Substitutions in an antibody Fv against a rhodanese domain-containing protein

The target is a rhodanese domain-containing protein from Alphaproteobacteria: MTKLTAYDAIQHAAAGKITVIDVREAAEVKSSGIAKGALHIPLATLVMKANPQGPDFDARLGQGKPIAVYCAVGGRAGMATQTLQRMGYEAHNIGGFGDWVSAGGPVA

The starting Fv, with VH and VL each numbered sequentially: VH: EVTLKESGPALVKPTQTLTLTCTFSGFSISSSSFAAGWIRQPPGKALEWLANIYIDDFKQYNPSLKNRLTISKDTSKNQVVLTMTNMDPVDTATYYCARLRVRTFDVWGQGTMVTVSS VL: DIQMTQSPSSLSASVGDRVTITCLASEDIGRRLAWYQQKPGKAPKLLIYAADNLQSGVPSRFSGSGSGTDYTLTISSLQPEDFATYYCQQKKDIPLTFGGGTKVEIK

In silico complex, binder last:
């Protein structure tokens, strides 16, 4: 599998072909903003939001798109990616919010 | 308990536009877990998927019908709406709405039979 | 489009029989498959999702198996309420597609 970069994710997100997740905590997002169009799902809640059998499932994860995950620097995104892959999602770690910004990604 | 109920006309003339509504009870379509779809079944034939809609207004249409279909939601009425233009006798079918969970339909309405004839 | 071919199209069986229904996908769908039961005049009911996961409230005599292109629904001991038509559905790609159905009838 070719590693998906932040630059690749920006292009796919603009085309509506990928779902982007920010797994940082709310305070981090409030401080910096969020990748435009990304879902904010803190790592601690990810399993509940991604479980299609649970009451807290986020239906946007069930659209059949690949999922790109970022956090502050990439560590939490790696854990999130592994978790989503075990749950049957096509998931990619695209590093940190800084990588998104440095690659020219739009911010909300 | 989550239930879905389809409503709309039982008889439509060729070339007319069909509008169907699906009313959710026991579940809010404003929920982050909301997604729904429409499926039809001609008499004695297999199921055919028509369209999906998600909480974020993302929509997917069967490519063979996409220029005839519009799916929307009305959160104030807790309803999903399907519009199908230029109806033809081959479109005669039972139309179902269903709740969607990762492209699988876990709760179905009872269905509404639509006959297209002069 | 991914085509789903079900076999047999119909079968006759007695209460207590083990029934096996197969579904063949035109390409590898990676276990992205669901099974539905439909009784005459009624809406379909989800039985199995993701190839082998039993939907809540569905009796344990129903089971799913398979991988790649080949999938199977098994009813270990047929009950009177199981006489129905069964459909598979792939959820890998749009358009979502269903098999042609398998009608299970009383012998």
């Amino acid at each position: 599998m070719t590693k998906l970069t932040a630059y690749d994710a920006i292009q796919h997100a603009a085309a509506g072909k990928i779902t982007v997740i920010d797994v940082r905590e709310a305070a981090e997002v409030k401080s910096s903003g969020i990748a435009k169009g990304a879902l904010h799902i803190p790592l601690a809640t990810l399993v509940m939001k991604a479980n299609p059998q649970g009451p807290d499932f986020d239906a946007r994860l069930g659209q059949g798109k690949p999922i790109a995950v970022y956090c502050a620097v990439g560590g939490r995104a790696g854990m999130a990616t592994q978790t989503l892959q075990r749950m049957g999602y096509e998931a990619h770690n695209i590093g940190g919010f800084g990588d998104w910004v440095s690659a020219g990604g739009p911010v909300a | 308990e989550v239930t879905l109920k389809e409503s709309g006309p039982a008889l439509v003339k060729p070339t007319q536009t069909l509008t169907l509504t699906c009313t959710f009870s026991g579940f809010s379509i404003s929920s982050s877990s909301f997604a729904a779809g429409w499926i039809r079944q001609p008499p004695g034939k297999a199921l055919e998927w028509l369209a999906n809609i998600y909480i974020d207004d993302f929509k997917q249409y069967n490519p063979s019908l996409k220029n005839r279909l519009t799916i929307s939601k009305d959160t104030s009425k807790n309803q999903v709406v399907l519009t199908m233009t230029n109806m033809d006798p081959v479109d005669t079918a039972t139309y179902y709405c269903a709740r969607l969970r990762v492209r699988t339909f876990d709760v179905w309405g009872q269905g509404t039979m639509v006959t297209v004839s002069s | 489009d991914i085509q789903m071919t079900q076999s047999p199209s119909s079968l006759s069986a007695s209460v207590g029989d083990r029934v096996t229904i197969t579904c063949l996908a035109s390409e590898d769908i990676g276990r992205r498959l669901a099974w539905y039961q439909q009784k005459p005049g009624k809406a379909p009911k989800l039985l199995i999702y993701a190839a082998d996961n039993l939907q809540s409230g569905v009796p344990s005599r129903f089971s799913g198996s398979g991988s790649g292109t080949d999938y199977t629904l098994t009813i270990s001991s047929l009950q009177p309420e199981d006489f129905a038509t069964y459909y598979c559905q792939q959820k890998k790609d749009i358009p979502l597609t269903f098999g042609g159905g398998t009608k299970v009838e009383i012998k």

Binding was never measured, so every structure and outcome here is a computed prediction.

1. What happens with R to Y at position 101 and R to K at position 103, both in VH CDR3? Result: Predicted affinity decreases sharply, and the starting design remains the current lead. VH R101 originally grazes target P52 and F57, while VH R103 hydrogen bonds to the backbone of target Q63. The mutant cannot be placed reliably on the target, so its contacts are unknown.

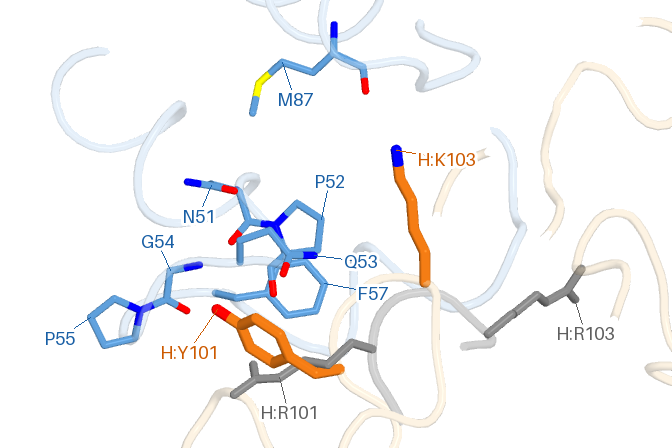
R to Y at VH position 101 and R to K at VH position 103 are overlaid on the earlier pose, with old side chains gray, new ones orange and target residues, including P52 and F57, blue. These views use one predicted model apiece and draw its polar contacts as dashes; only those that persist from model to model count as bonds in the text.

2. How does VH respond to F to M at position 34 in CDR1 and Y to R at position 54 in CDR2? Result: The pair is predicted to be severely damaging. In the current lead, VH F34 brushes target A59, and VH Y54 rests against target A59 and Q63. Losing either aromatic ring could matter, but the mutant has no dependable pose to show which.

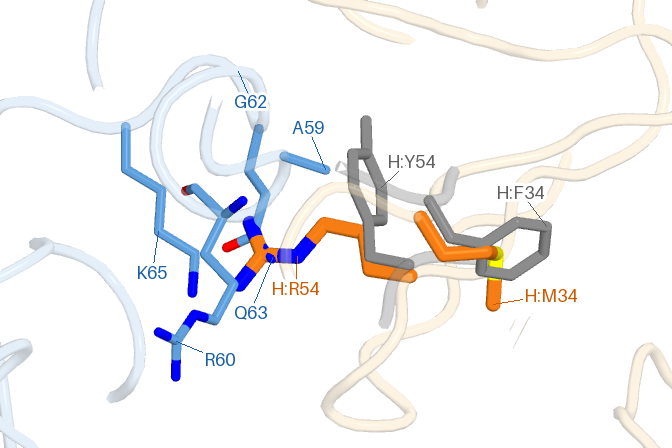
F to M at VH position 34 and Y to R at VH position 54 are overlaid on the earlier pose near target A59 and Q63.

3. What about Y to Q at position 54 of VH, with Y to N at position 49 in the VL framework? Result: This mutant is expected to reduce affinity greatly. Smaller amides replace the rings of VH Y54, which lies against target A59 and Q63, and VL Y49, which meets target Q53. Lost packing is a plausible cause, although the new binding geometry is uncertain.

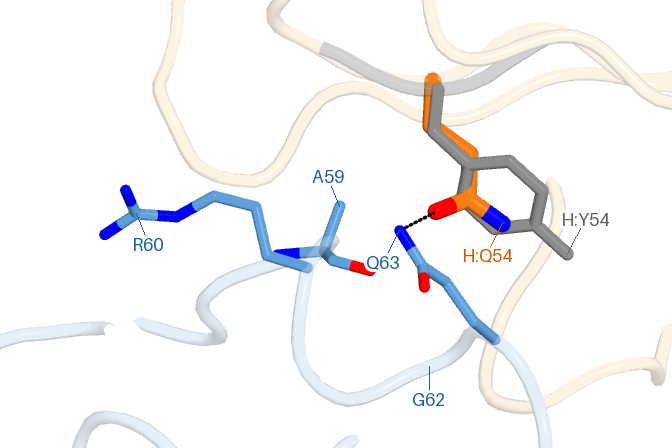
Y to Q at VH position 54 is shown with target A59, R60, G62 and Q63.

4. What follows from F to E at position 58 in VH CDR2 and R to L at position 103 of VH? Result: A large decrease in affinity is predicted. Beforehand, VH F58 leans on target Q63 and K65, and VH R103 bonds to the target Q63 backbone. Glutamate might seem a natural partner for the target's lysine, but no reliable complex emerges to support that pairing.

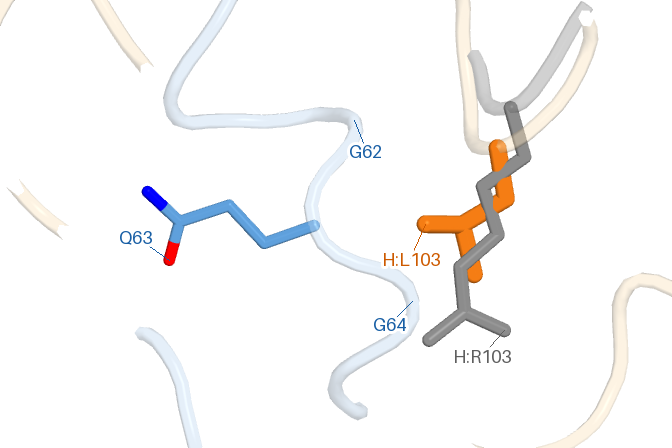
R to L at VH position 103 appears beside target G62, Q63 and G64.

5. How do R to Y at position 103 of VH and R to Y at position 32 in VL CDR1 fare? Result: Predicted affinity falls steeply. The mutant gives up the VH arginine that bonds to the backbone of target Q63, along with a VL arginine that has no consistent target contact. Its placement is unresolved, and neither substitution can be blamed alone.

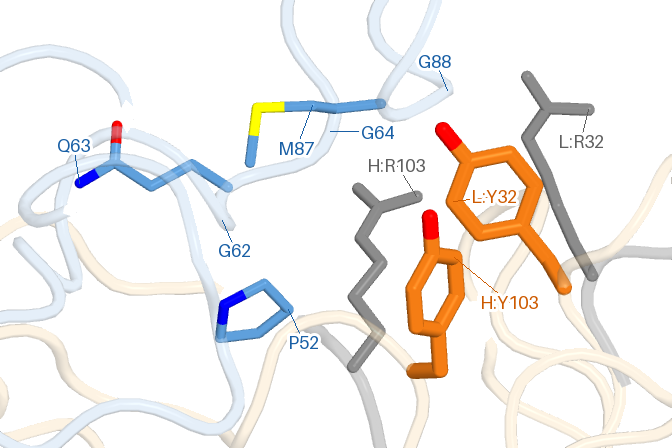
R to Y at both VH position 103 and VL position 32 is overlaid on the earlier pose, with target Q63, G64, M87 and G88.

6. What does F to S at position 34 of VH do alone? Result: It is predicted to be highly damaging. VH F34 makes only glancing contact with target A59, yet the serine mutant has no trustworthy pose. Direct contacts do not explain so large an effect, and the ring may instead support the shape of the binding loops.

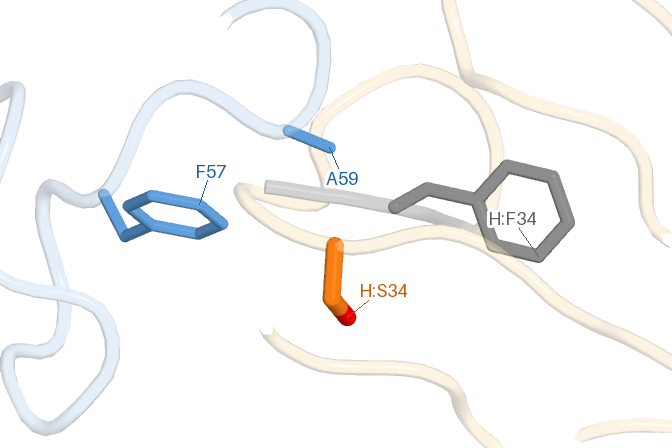
F to S at VH position 34 is overlaid on the earlier pose near target F57 and A59.

7. What if VH takes R to Y at position 101 and R to N at position 103? Result: The combination is expected to reduce affinity strongly. It removes the same arginines as mutant 1, one skimming target P52 and F57 and the other bonding to target Q63, and again leaves the pose uncertain. The shared tyrosine is a suspect, but it is never tested alone.

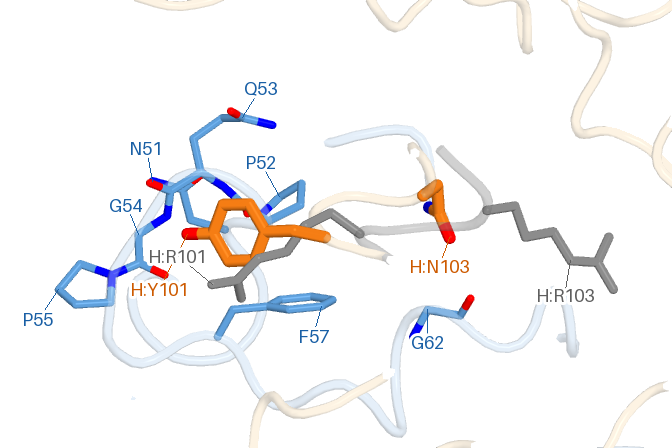
R to Y at VH position 101 and R to N at VH position 103 are overlaid on the earlier pose near target P52, F57 and G62.

8. How does VH respond to F to Y at position 58 and R to L at position 103? Result: Predicted affinity increases greatly, and both substitutions pass into the current lead. VH Y58 keeps the ring contact with target Q63 and K65. VH L103 trades arginine's hydrogen bond for packing against target Q63 and G64, and VH R101 now settles against target F57. Mutant 4 differs only in having glutamate at VH position 58, which suggests that this site prefers a ring to an acid. How the gain divides between tyrosine and leucine is unknown.

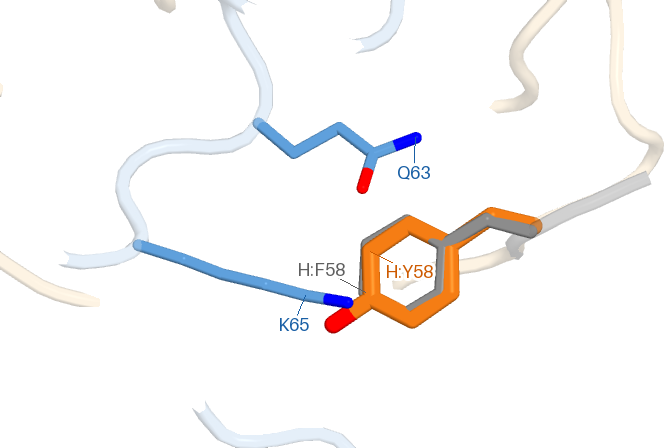
F to Y at VH position 58 is shown with target Q63 and K65.

9. What comes of Y to E at position 58 of VH and R to Q at position 32 of VL? Result: Together they are predicted to be very damaging. VH Y58 covers target Q63 and K65 in the current lead, whereas VL R32 only just reaches target G88 and E90. The mutant has no reliable placement, echoing mutant 4 and again suggesting that glutamate is a poor replacement for the ring.

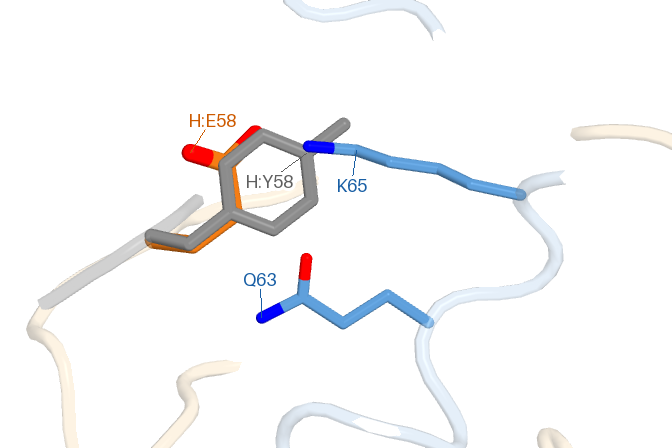
Y to E at VH position 58 appears beside target Q63 and K65.

10. What about S to M at position 33 in VH CDR1, with Y to L at position 49 of VL? Result: Expected affinity drops far below that of the current lead. There, the small VH S33 sits against target F57, and VL Y49 against target Q53. Methionine may crowd its site, or leucine may fit less well than a flat ring, but the mutant's pose is too uncertain to tell.

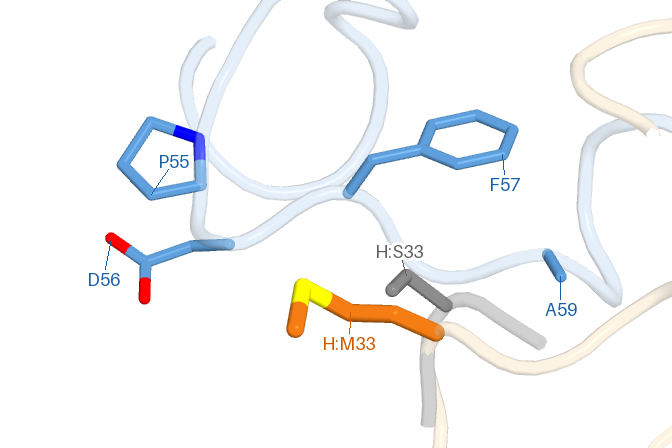
S to M at VH position 33 is shown with target P55, D56, F57 and A59.

11. What happens with Y to W at position 54 of VH and Q to M at position 55 in VL CDR2? Result: The pair is expected to enhance affinity, and both substitutions are carried forward. VH Y54 was packing against target Q63, while VH W54 spans target A59, G62 and Q63 and hydrogen bonds to the A59 backbone. VH S33 also switches from packing against target F57 to bonding with its backbone. VL position 55 grazes target Q53 before and after. Tryptophan's broader ring and NH donor offer a plausible explanation, though the two substitutions are not tested separately.

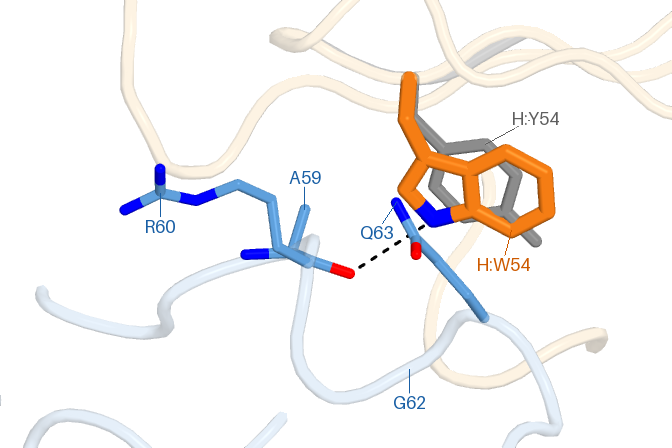
Y to W at VH position 54 is shown with target A59, R60, G62 and Q63.

12. What if VH takes S to E at position 32 in CDR1 and L to V at position 103? Result: Predicted affinity decreases substantially. VH E32 keeps serine's backbone-to-backbone hydrogen bond with target A59 and adds a salt bridge to target K49, but it also approaches the negatively charged target D58. VH V103, like the leucine, only skims the target around G62 and G64, and VH S33 loses its bond to target F57. Charge repulsion and that lost bond may outweigh the salt bridge.

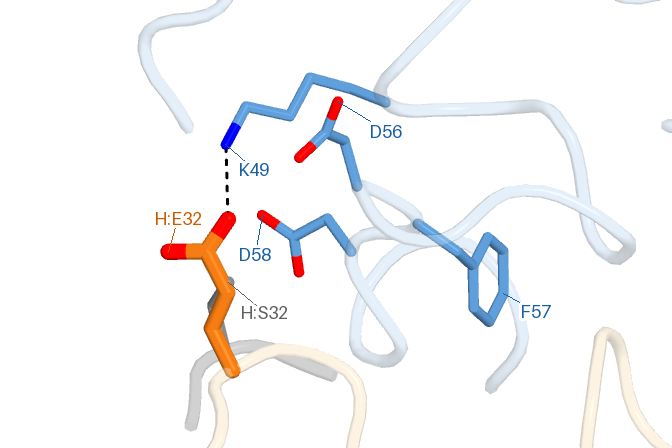
S to E at VH position 32 appears with target K49, D56, F57 and D58.

13. What does Y to N at position 58 of VH do alone? Result: It is expected to reduce affinity markedly. VH N58 still contacts target Q63 and adds a hydrogen bond to it, and VH L103 gains packing there too. However, tyrosine's contact with target K65 disappears. This suggests that a ring spanning both target residues is worth more than the extra polar bond.

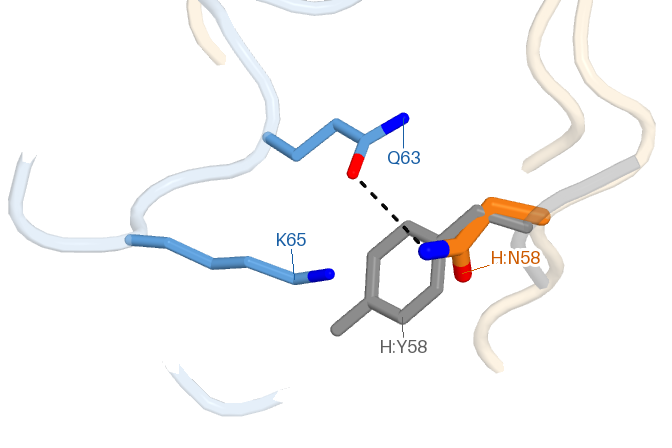
Y to N at VH position 58 is shown beside target Q63 and K65.

14. How do S to I at position 32 and L to H at position 103 fare in VH? Result: A steep decrease in affinity is predicted. VH I32 retains the backbone bond with target A59 and presses against target D58, while VH H103 loses leucine's light touch on target G62 and G64. A hydrophobic group beside aspartate may be unfavorable, but the histidine could also be responsible.

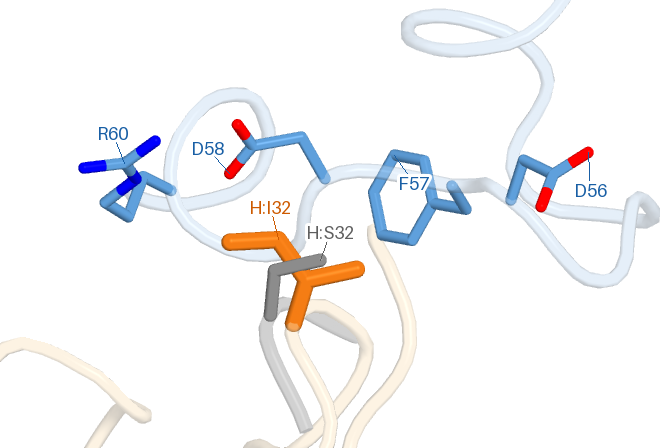
S to I at VH position 32 appears with target D56, F57, D58 and R60.

15. What follows from L to Q at position 103 of VH? Result: Predicted affinity decreases. Where leucine only brushes target G62 and G64, VH Q103 lies against G64 and hydrogen bonds to the target Q63 backbone. VH R101 also gains a bond to the backbone of target P52. These added contacts do not explain the decline, though stripping water from a polar amide may carry a cost.

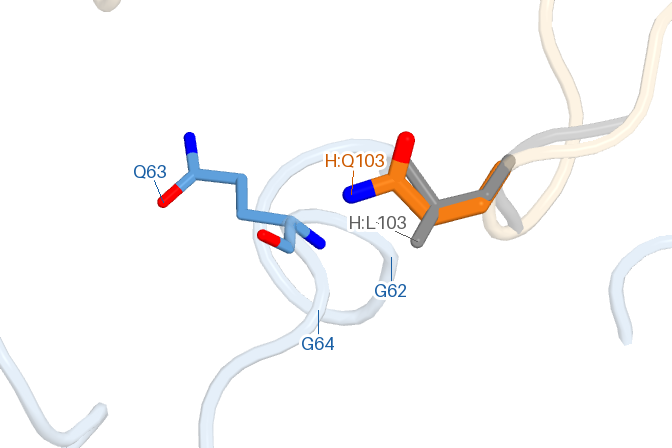
L to Q at VH position 103 is shown with target G62, Q63 and G64.

16. What about F to V at position 34 of VH? Result: The substitution is predicted to be severely damaging. VH F34 has only marginal contact with target A59, yet the valine mutant cannot be positioned with confidence. Since both serine and valine fare badly, the ring's size or shape probably matters beyond hydrophobicity alone.

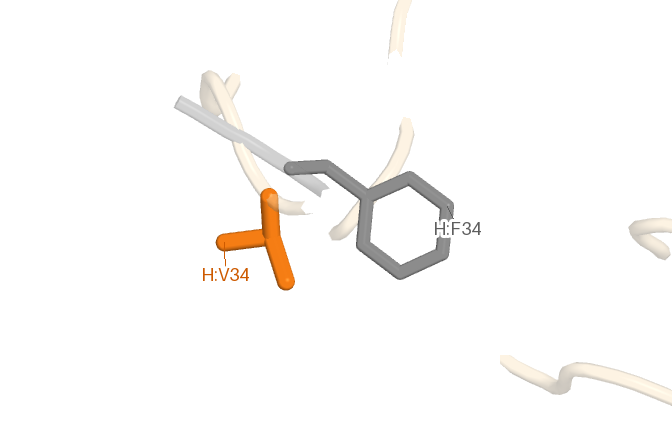
F to V at VH position 34 is overlaid on the earlier pose, with no target residue near enough to draw.

17. What does R to K at position 32 of VL do? Result: It is predicted to be advantageous, and this mutant becomes the current lead. Neither side chain holds a consistent contact with the target, so contacts do not account for the gain. Lysine keeps the positive charge in a smaller group, and its effect may be indirect.

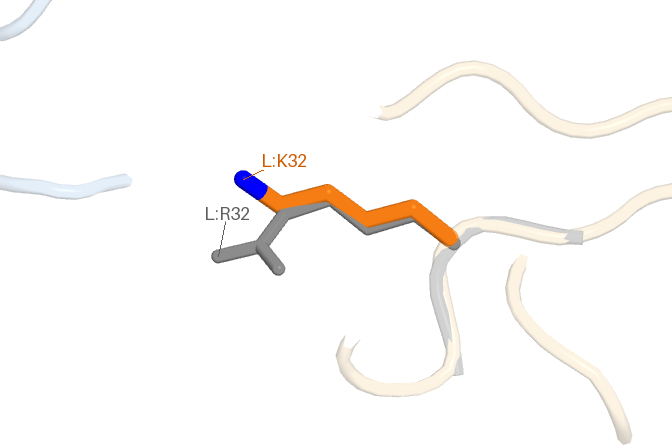
R to K at VL position 32 is shown, with no target residue near enough to draw.

The best design overall carries VH W54, Y58 and L103 with VL K32 and M55. Its interface is modelled with confidence, and its predicted affinity is far above that of the starting design.

Its sequence is: VH: EVTLKESGPALVKPTQTLTLTCTFSGFSISSSSFAAGWIRQPPGKALEWLANIWIDDYKQYNPSLKNRLTISKDTSKNQVVLTMTNMDPVDTATYYCARLRVLTFDVWGQGTMVTVSS VL: DIQMTQSPSSLSASVGDRVTITCLASEDIGRKLAWYQQKPGKAPKLLIYAADNLMSGVPSRFSGSGSGTDYTLTISSLQPEDFATYYCQQKKDIPLTFGGGTKVEIK

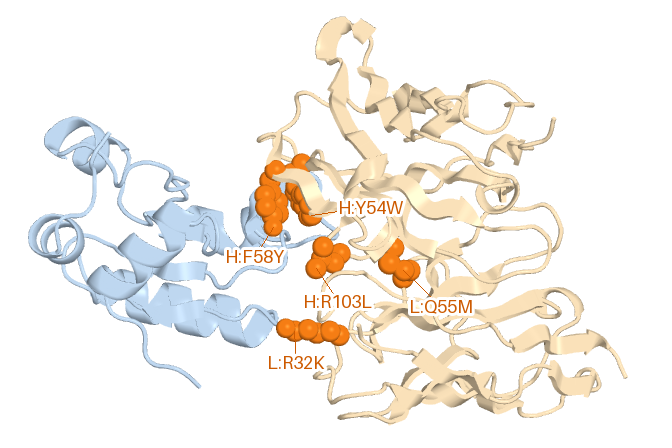
The whole final complex is shown with the target pale blue, the binder pale orange and side chains that differ from the start as orange spheres.

What does this target want from a binder? The predictions favor aromatic packing and hydrogen bonds to the target backbone along the stretch from P52 to K65. In VH CDR2, they favor W54 across target A59, G62 and Q63, and Y58 across target Q63 and K65. Alongside these, VH I55 and D56 lie against target R60, and VH D56 and Q60 hydrogen bond to target Q63. Small serines at VH positions 32 and 33 bond to the backbone of target A59 and F57, respectively. VH R101 and V102 cover target P52 and F57, while VL Y49 and M55 meet target Q53.

At the margins, the predictions favor phenylalanine at VH position 34, leucine over glutamine at VH position 103, and lysine over arginine at VL position 32. They disfavor replacing the aromatic rings with smaller or charged side chains. Larger residues at VH positions 32 and 33 also look risky, though that evidence comes only from paired substitutions. An extra hydrogen bond or salt bridge does not by itself ensure higher predicted affinity.